Mutating a nanobody against a Pontibacter lipid-binding hydrolase

The target was a lipid-binding hydrolase from Pontibacter: MKLKYTLLLTLFLSLGFLTSCDDDDEEEIAYTATYPISGDWSVTFSIETAPGQFEPLVEHTEVLIYNTAANVPTEVWIDDEGHFWDFKVRTPININNLTFGGENLENMSYNSQVTVTDGQVFLNAVEVNNIMRDSIYFRVSFSDDEEPFGTIYHVYGHRSTGFE

The starting binder, a nanobody numbered sequentially along its chain: EVQLQESGGGLVQAGGSLRLSCAASGSIFSGFVMGWYRQAPGKQREVVAVIDVLDDIYYVDSVKGRFTISRDNAKNTVYLQMNSLKPEDTAVYYCNVDYDWSVDDIEWGKGTLVTVSS

Predicted complex (target, then binder):
């Protein structure tokens, strides 16, 4: 039974490949203009309590980064999905050096401003479960934070495979 | 497990130089925070220098212009070049590395003694 299904699946895949040069496999031909900055990121939000010493506030959480409707290589949405602060901001990017950030960005979740600084994607920079993953880092601050005002939150993590 | 090994300490006269090395084994540590700390007798461990994932560097004021932190990610090694050493720099020097993206588990080395004679 399984061998029969395997042969049929193989034949369908090879026929589809041979009969369609413009195969619609998104992995082969359809990255957004914002890849590799865009993706699902598994991150930790931390505060620096002393130089080089970080206290995690929220661990193993998700930040979504994705293209705007325009799908241009100059901006993305960054959305924490309410897991930390409840922010969604349109953020300038530079796809050539994989940087991103902006000051006083309008939060689409509610009336506030969010500043993203020092955003960087590092390709294949960390090992997760014996597989190399892209990593991400940025700093974020919020206009509606409490005293002391101007707290900088550090965000770092790796690309999620949807398995985490 | 990551293991850290400091080397390069010793006895030196004031005004002299030393270069400390800290080699990490067991895991890849690129893209993370590395630091040098020191503990003089009877004092708390204090930060000396930190290099972060963006290669931004912090120095404690007492060593600015005299000490230089650097790293070689291909060798999993962080360095501290110490110039114009003073008796006040006498301490055990420790390196650390923060490898855990999901939990802040800091690994420390065993330390290397630096003694600066007057």

All structures and binding outcomes here were predicted by computer, not measured.

The first mutant carried V53L in CDR2 and S102N in CDR3. Binder V53 had rested against target F122 and Y137, while binder S102 had only grazed target T44, E59 and H60. The modelled interface improved greatly over the start, and this mutant became the reference, the design on which further mutations were made and judged. In the binder, L53 kept the same aromatic partners, N102 settled against target P56, and V103 gained a backbone-to-backbone hydrogen bond with target F54, although F32 left target Y156. Better anchoring of CDR3 may explain the gain, but the longer leucine could also have contributed.

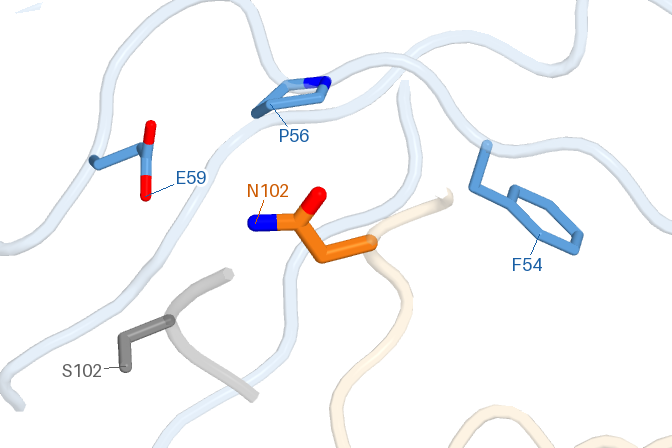
Binder S102N near target F54, P56 and E59, with the old binder laid onto the new pose (old side chain gray, new one orange, target residues blue). Dashes in these pictures mark polar contacts in a single prediction; the text follows the consensus of the predictions, so the two can differ.

Next came V50D and L53R, both in CDR2. Binder V50 had touched target G52, and binder L53 the rings of target F122 and Y137. The modelled interface deteriorated sharply, and neither mutation was kept. The binder could no longer be placed with confidence. Both changes put a charge where a hydrophobic side chain had been, and the cost of removing water from such groups was a plausible cause.

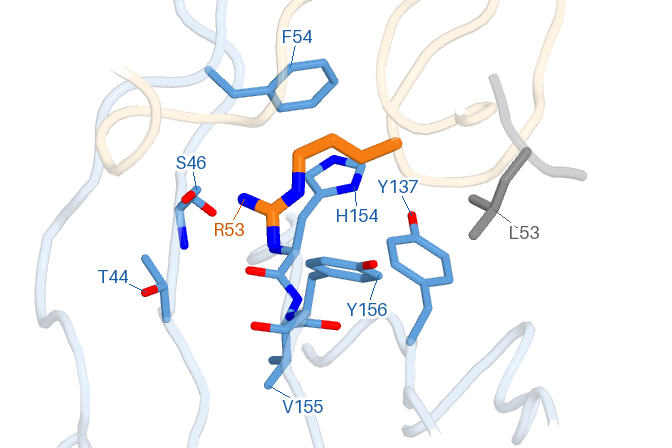
Binder L53R laid onto the earlier pose, with target F54, Y137, H154 and Y156 among the residues drawn.

F29S in CDR1 was paired with V103P in CDR3. Binder F29 had lain against target V126, while binder V103 had contacted target Q53 and F54 and bonded to the latter's backbone. A large deterioration of the modelled interface left the reference unchanged. Binder S29 found no lasting partner, and P103 took over from N102 against target P56. Proline has no backbone NH to donate, which may explain the missing hydrogen bond. New contacts from binder S30 and F32 apparently could not compensate.

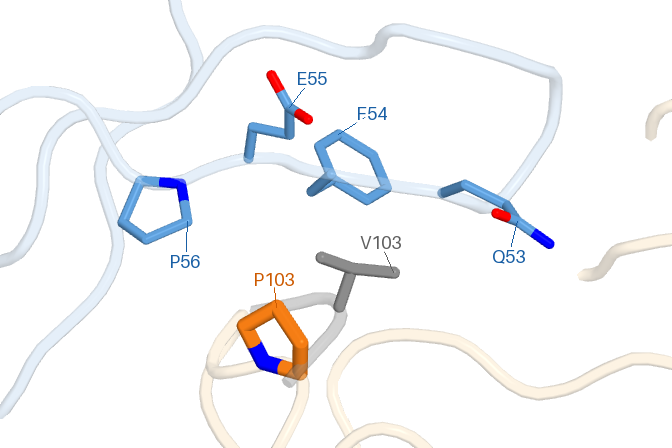
Binder V103P with target Q53, F54, E55 and P56.

Another mutant combined F29I with D100Y, replacing the binder ring that met target V126 and a CDR3 aspartate that just brushed target Y156. The modelled interface deteriorated badly, so both were dropped. The pose shifted: binder I29 made no stable contact, Y100 and F32 moved onto target F54, and binder W101 lost target F54 and Y137. The hydrogen bond from binder framework residue Y37 to target Q53 also disappeared. The tyrosine may have competed for a surface that was already occupied.

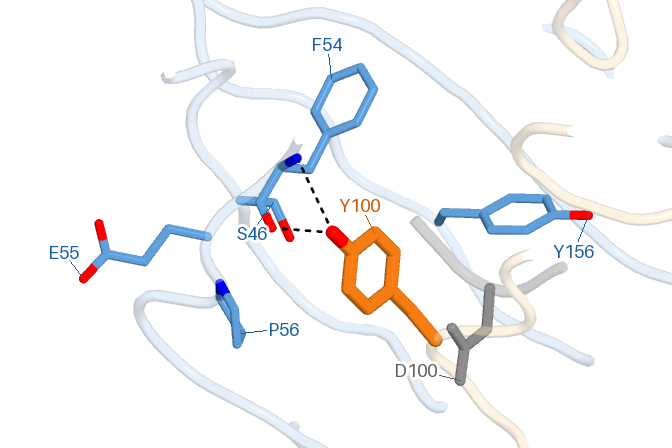
Binder D100Y with target S46, F54, E55, P56 and Y156.

N102I and V103S altered neighbouring binder residues, the first of which had touched target P56 and the second target Q53 and F54. The reference held, as the modelled interface deteriorated steeply. Neither new residue engaged the target consistently. The binder shifted, losing its Y37 bond to target Q53 and its W101 contacts with target Y137 and H154, which suggested that this stretch of CDR3 helped to set the whole pose.

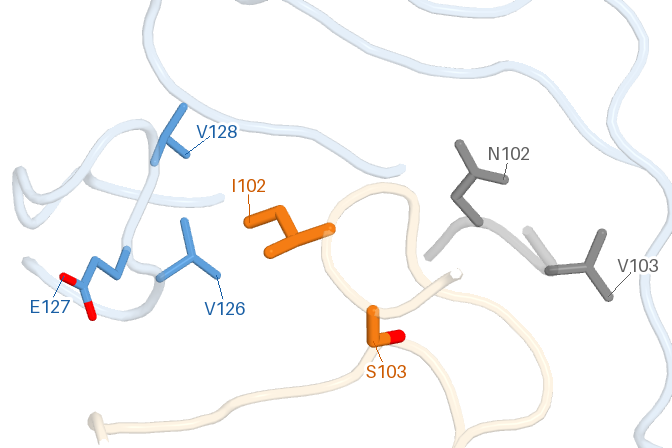
Binder N102I and V103S with target V126, E127 and V128, the old binder laid onto the new pose.

V33T in CDR1 came with D100E. Binder V33 had leaned on target F54, whereas binder D100 had scarcely reached target Y156. This pair made the modelled interface deteriorate greatly and was discarded. Binder T33 sat against target G52 instead, E100 had no regular partner, and binder V50 picked up target P51. Threonine resembles valine in shape, but its hydroxyl probably suited the phenylalanine ring less well than a methyl group did.

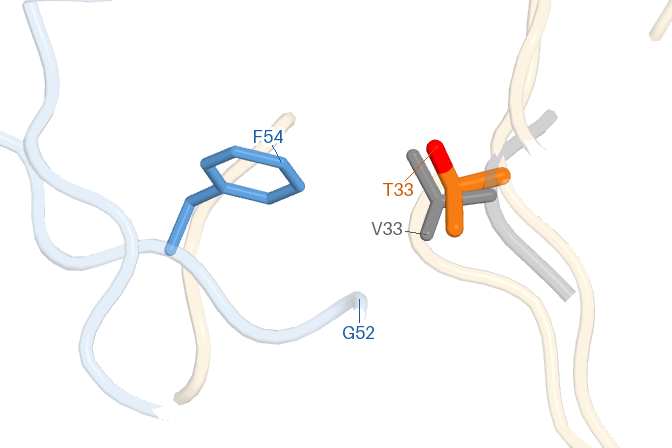
Binder V33T with target G52 and F54.

G31V and V103K followed. Binder G31, in CDR1, had skimmed target Y156, and binder V103 had supplied the backbone bond to target F54. The modelled interface deteriorated severely, and the reference stayed. Binder V31 made no persistent contact. Binder K103 formed a salt bridge with target E55, but the valine's contacts were gone, as was that of binder N102 with target P56. A salt bridge on a flexible side chain was probably poor payment for close packing and backbone pairing.

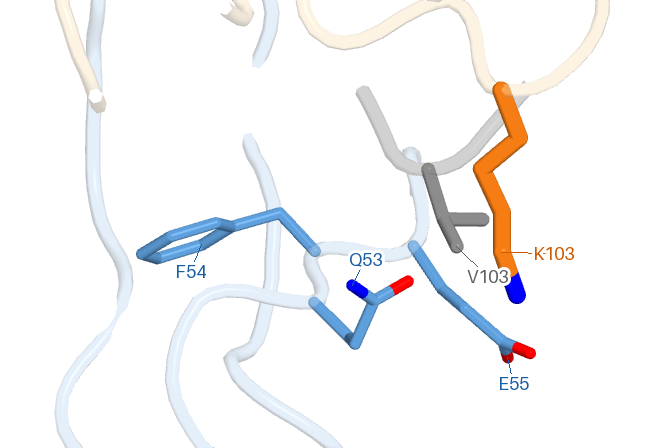
Binder V103K with target Q53, F54 and E55.

S30G in CDR1 was tried with D56R in CDR2. Binder S30 had lightly touched target F122, A125 and S135, and binder D56 had formed a salt bridge with target R139. The modelled interface improved, and both mutations entered the reference. Binder R56 now made a salt bridge with target D118, and both lay against and hydrogen-bonded to target Y137. These gains seemingly outweighed its closeness to the positive target R139 and the loss of binder D52's bridge to that residue. Binder G30 still made only glancing contacts, though its flexibility may have helped.

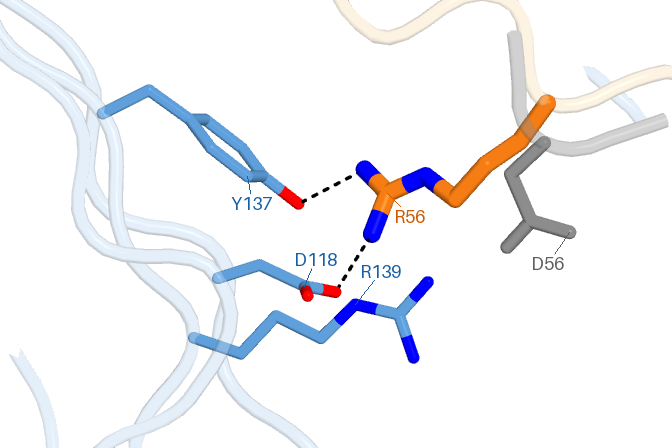
Binder D56R with target D118, Y137 and R139.

The next mutant carried V33Y and N102S. In the updated reference, binder V33 had met target F54, and binder N102 had touched target P56 while hydrogen-bonding to target E59. The modelled interface deteriorated by a wide margin, and the pair was set aside. No reliable pose emerged, so contacts could not explain the result. Tyrosine may have been too bulky for the valine's place, and serine too short to do all that asparagine did.

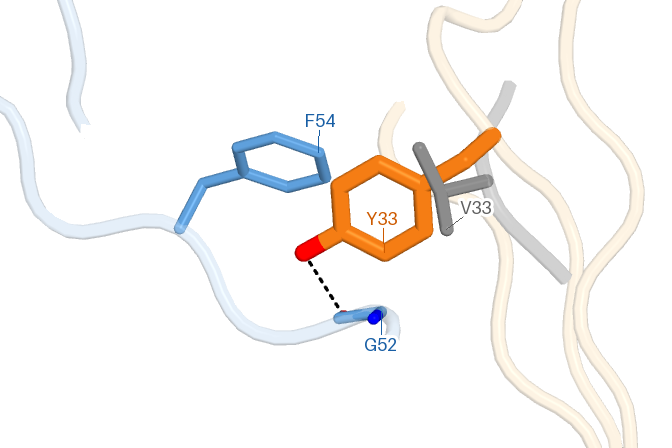
Binder V33Y with target G52 and F54.

W101G was then combined with V103K. Binder W101 had spread across target F54, Y137, H154 and Y156 and made a backbone hydrogen bond to target S46, while binder V103 had packed and paired with target F54. Here the modelled interface deteriorated heavily, leaving the reference in place. The binder's position became uncertain. V103K had already appeared in a losing mutant, so this one could not show what removing the tryptophan did by itself.

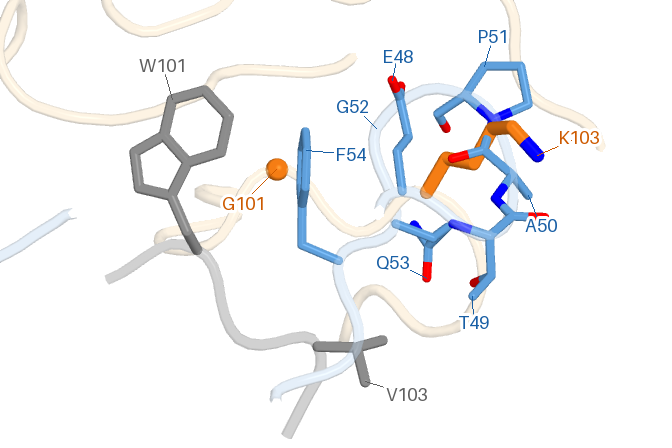
Binder W101G and V103K laid onto the earlier pose, with target residues E48 through F54.

G31A was tested together with W101G. Binder G31 had made only a faint contact with target Y156, in contrast to binder W101 with its broad cover of the target's aromatic patch. The result was an improved modelled interface and a new reference carrying both mutations. Binder A31 had no steady partner, and G101 merely brushed target T44, S46, F54 and P56. The gains lay in CDR1, where binder F29 reached target F122, binder G30 bonded backbone to backbone with target A125, and binder F32 met target F54. Removing the tryptophan may have made room for CDR1, and alanine may have steadied that loop. In hindsight, V103K was the likelier problem in the preceding mutant.

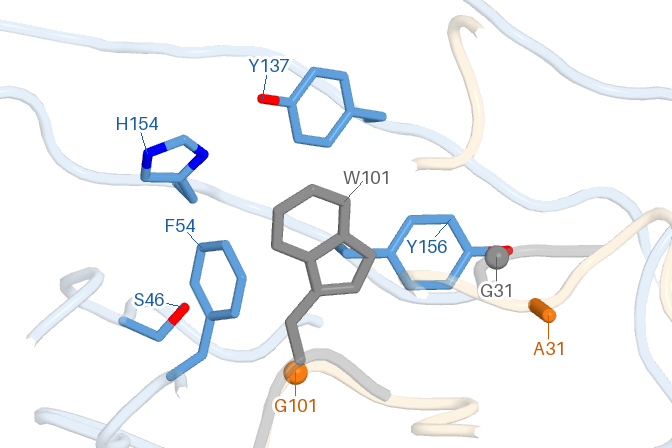
Binder W101G and G31A with target S46, F54, Y137, H154 and Y156.

N102M and V103F put larger hydrophobic groups into CDR3. Binder N102 had engaged target P56 and E59, and binder V103 target Q53 and the F54 backbone. Neither was retained, because the modelled interface deteriorated markedly. Binder M102 touched target E59 without a hydrogen bond, and F103 lay on target Q53 and F54 without the backbone bond. Binder G30 also lost its bond to target A125, and binder R56 its packing against target Y137. Extra nonpolar surface apparently could not replace well-aligned hydrogen bonds.

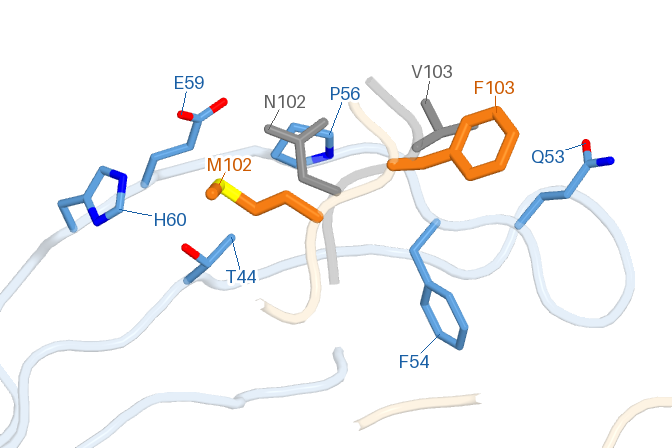
Binder N102M and V103F with target T44, Q53, F54, P56, E59 and H60.

V50A and N102Y changed the binder valine beside target G52 and the asparagine that met target P56 and E59. The modelled interface deteriorated strongly, and the reference stood. Binder A50 hardly reached target G52, while Y102 spread over target T44, F54, P56 and E59 but made no hydrogen bond. Either the thinner packing or the missing bond could have been responsible.

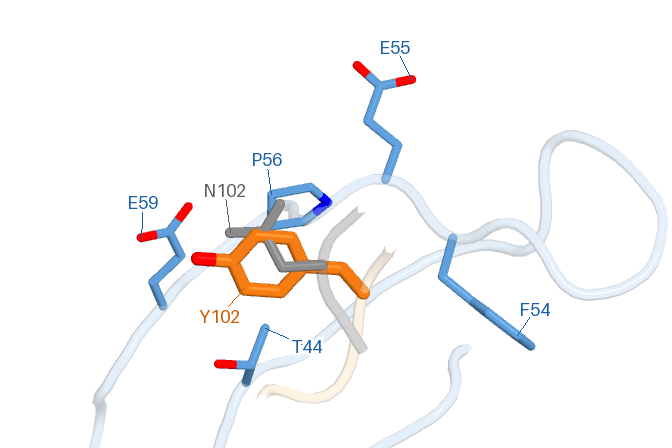
Binder N102Y with target T44, F54, E55, P56 and E59.

V33M was joined by L53Y. Binder V33 had sat against target F54, and binder L53 among target F122, Y137 and Y156. With these changes the modelled interface deteriorated drastically, and they were not adopted. There was no trustworthy pose to inspect, but both side chains had grown, so crowding against the target's rings was a reasonable guess.

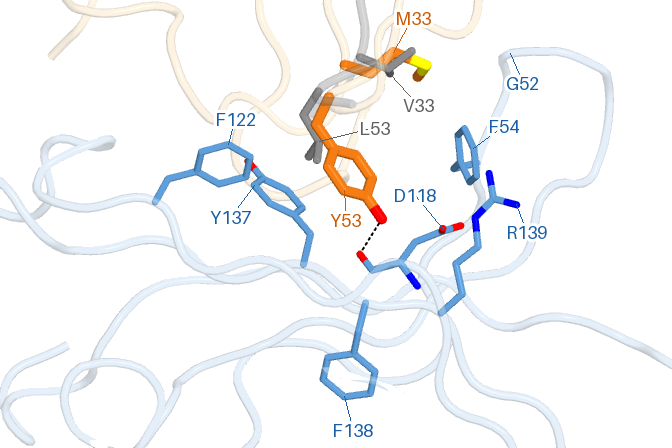
Binder L53Y and V33M with target G52, F54, D118, F122, Y137, F138 and R139.

L53I and N102S replaced the binder leucine lying among target F122, Y137 and Y156 and the asparagine at target P56 and E59. The modelled interface deteriorated greatly, so the reference was kept. Binder I53 had the same partners, and S102 retained the bond to target E59 but not the contact with P56. Binder G30 switched its backbone bond from target A125 to S135, and binder L54 lost target Q120 and F122. Isoleucine branches closer to the backbone and may have displaced its neighbour, though the serine could equally have mattered.

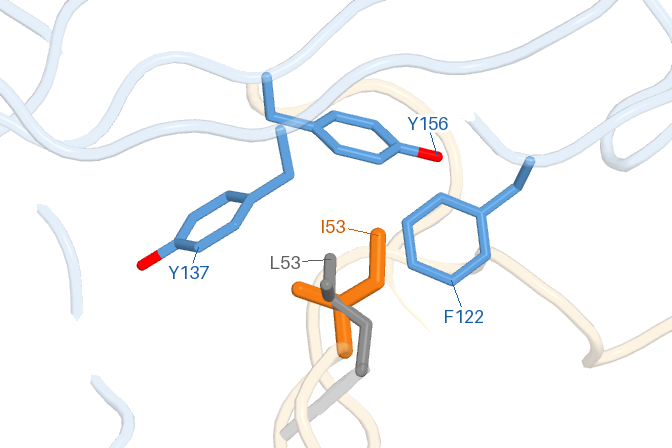
Binder L53I with target F122, Y137 and Y156.

The best design overall carried S30G, G31A, V53L, D56R, W101G and S102N. Its modelled interface was confidently predicted and greatly improved over the start.

Its sequence was: EVQLQESGGGLVQAGGSLRLSCAASGSIFGAFVMGWYRQAPGKQREVVAVIDLLDRIYYVDSVKGRFTISRDNAKNTVYLQMNSLKPEDTAVYYCNVDYDGNVDDIEWGKGTLVTVSS

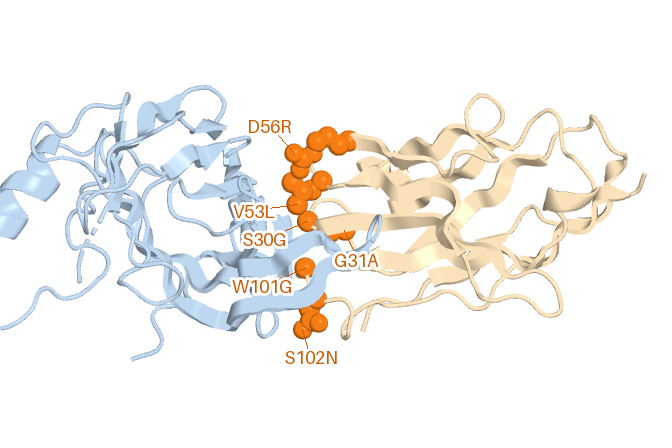
The whole final complex, with the target pale blue, the binder pale orange and the side chains that differ from the start as orange spheres.

The predictions favored a binder that covered the target's aromatic surface with closely fitted hydrophobic side chains, although mutations always came in pairs and each position's preference remained an inference. Binder F29, F32, L53 and L54 together covered target F122, Y137 and Y156, while binder F32 and V33 met target F54 and binder V50 met target G52. Small residues at binder positions 30, 31 and 101 appeared to let CDR1 settle in.

Around that core, the predictions favored specific polar contacts: arginine at binder 56 for target D118 and Y137, asparagine at binder 102 for target P56 and E59, and binder Y37 for target Q53, along with backbone bonds from binder G30 and V103 to target A125 and F54, respectively. They argued against charges at binder 50 or 53, extra bulk at 33, 53 or 100, loss of the ring at 29, and every replacement tried for N102 or V103. Even conservative changes such as V33T, V50A and L53I appeared only in mutants with much poorer modelled interfaces.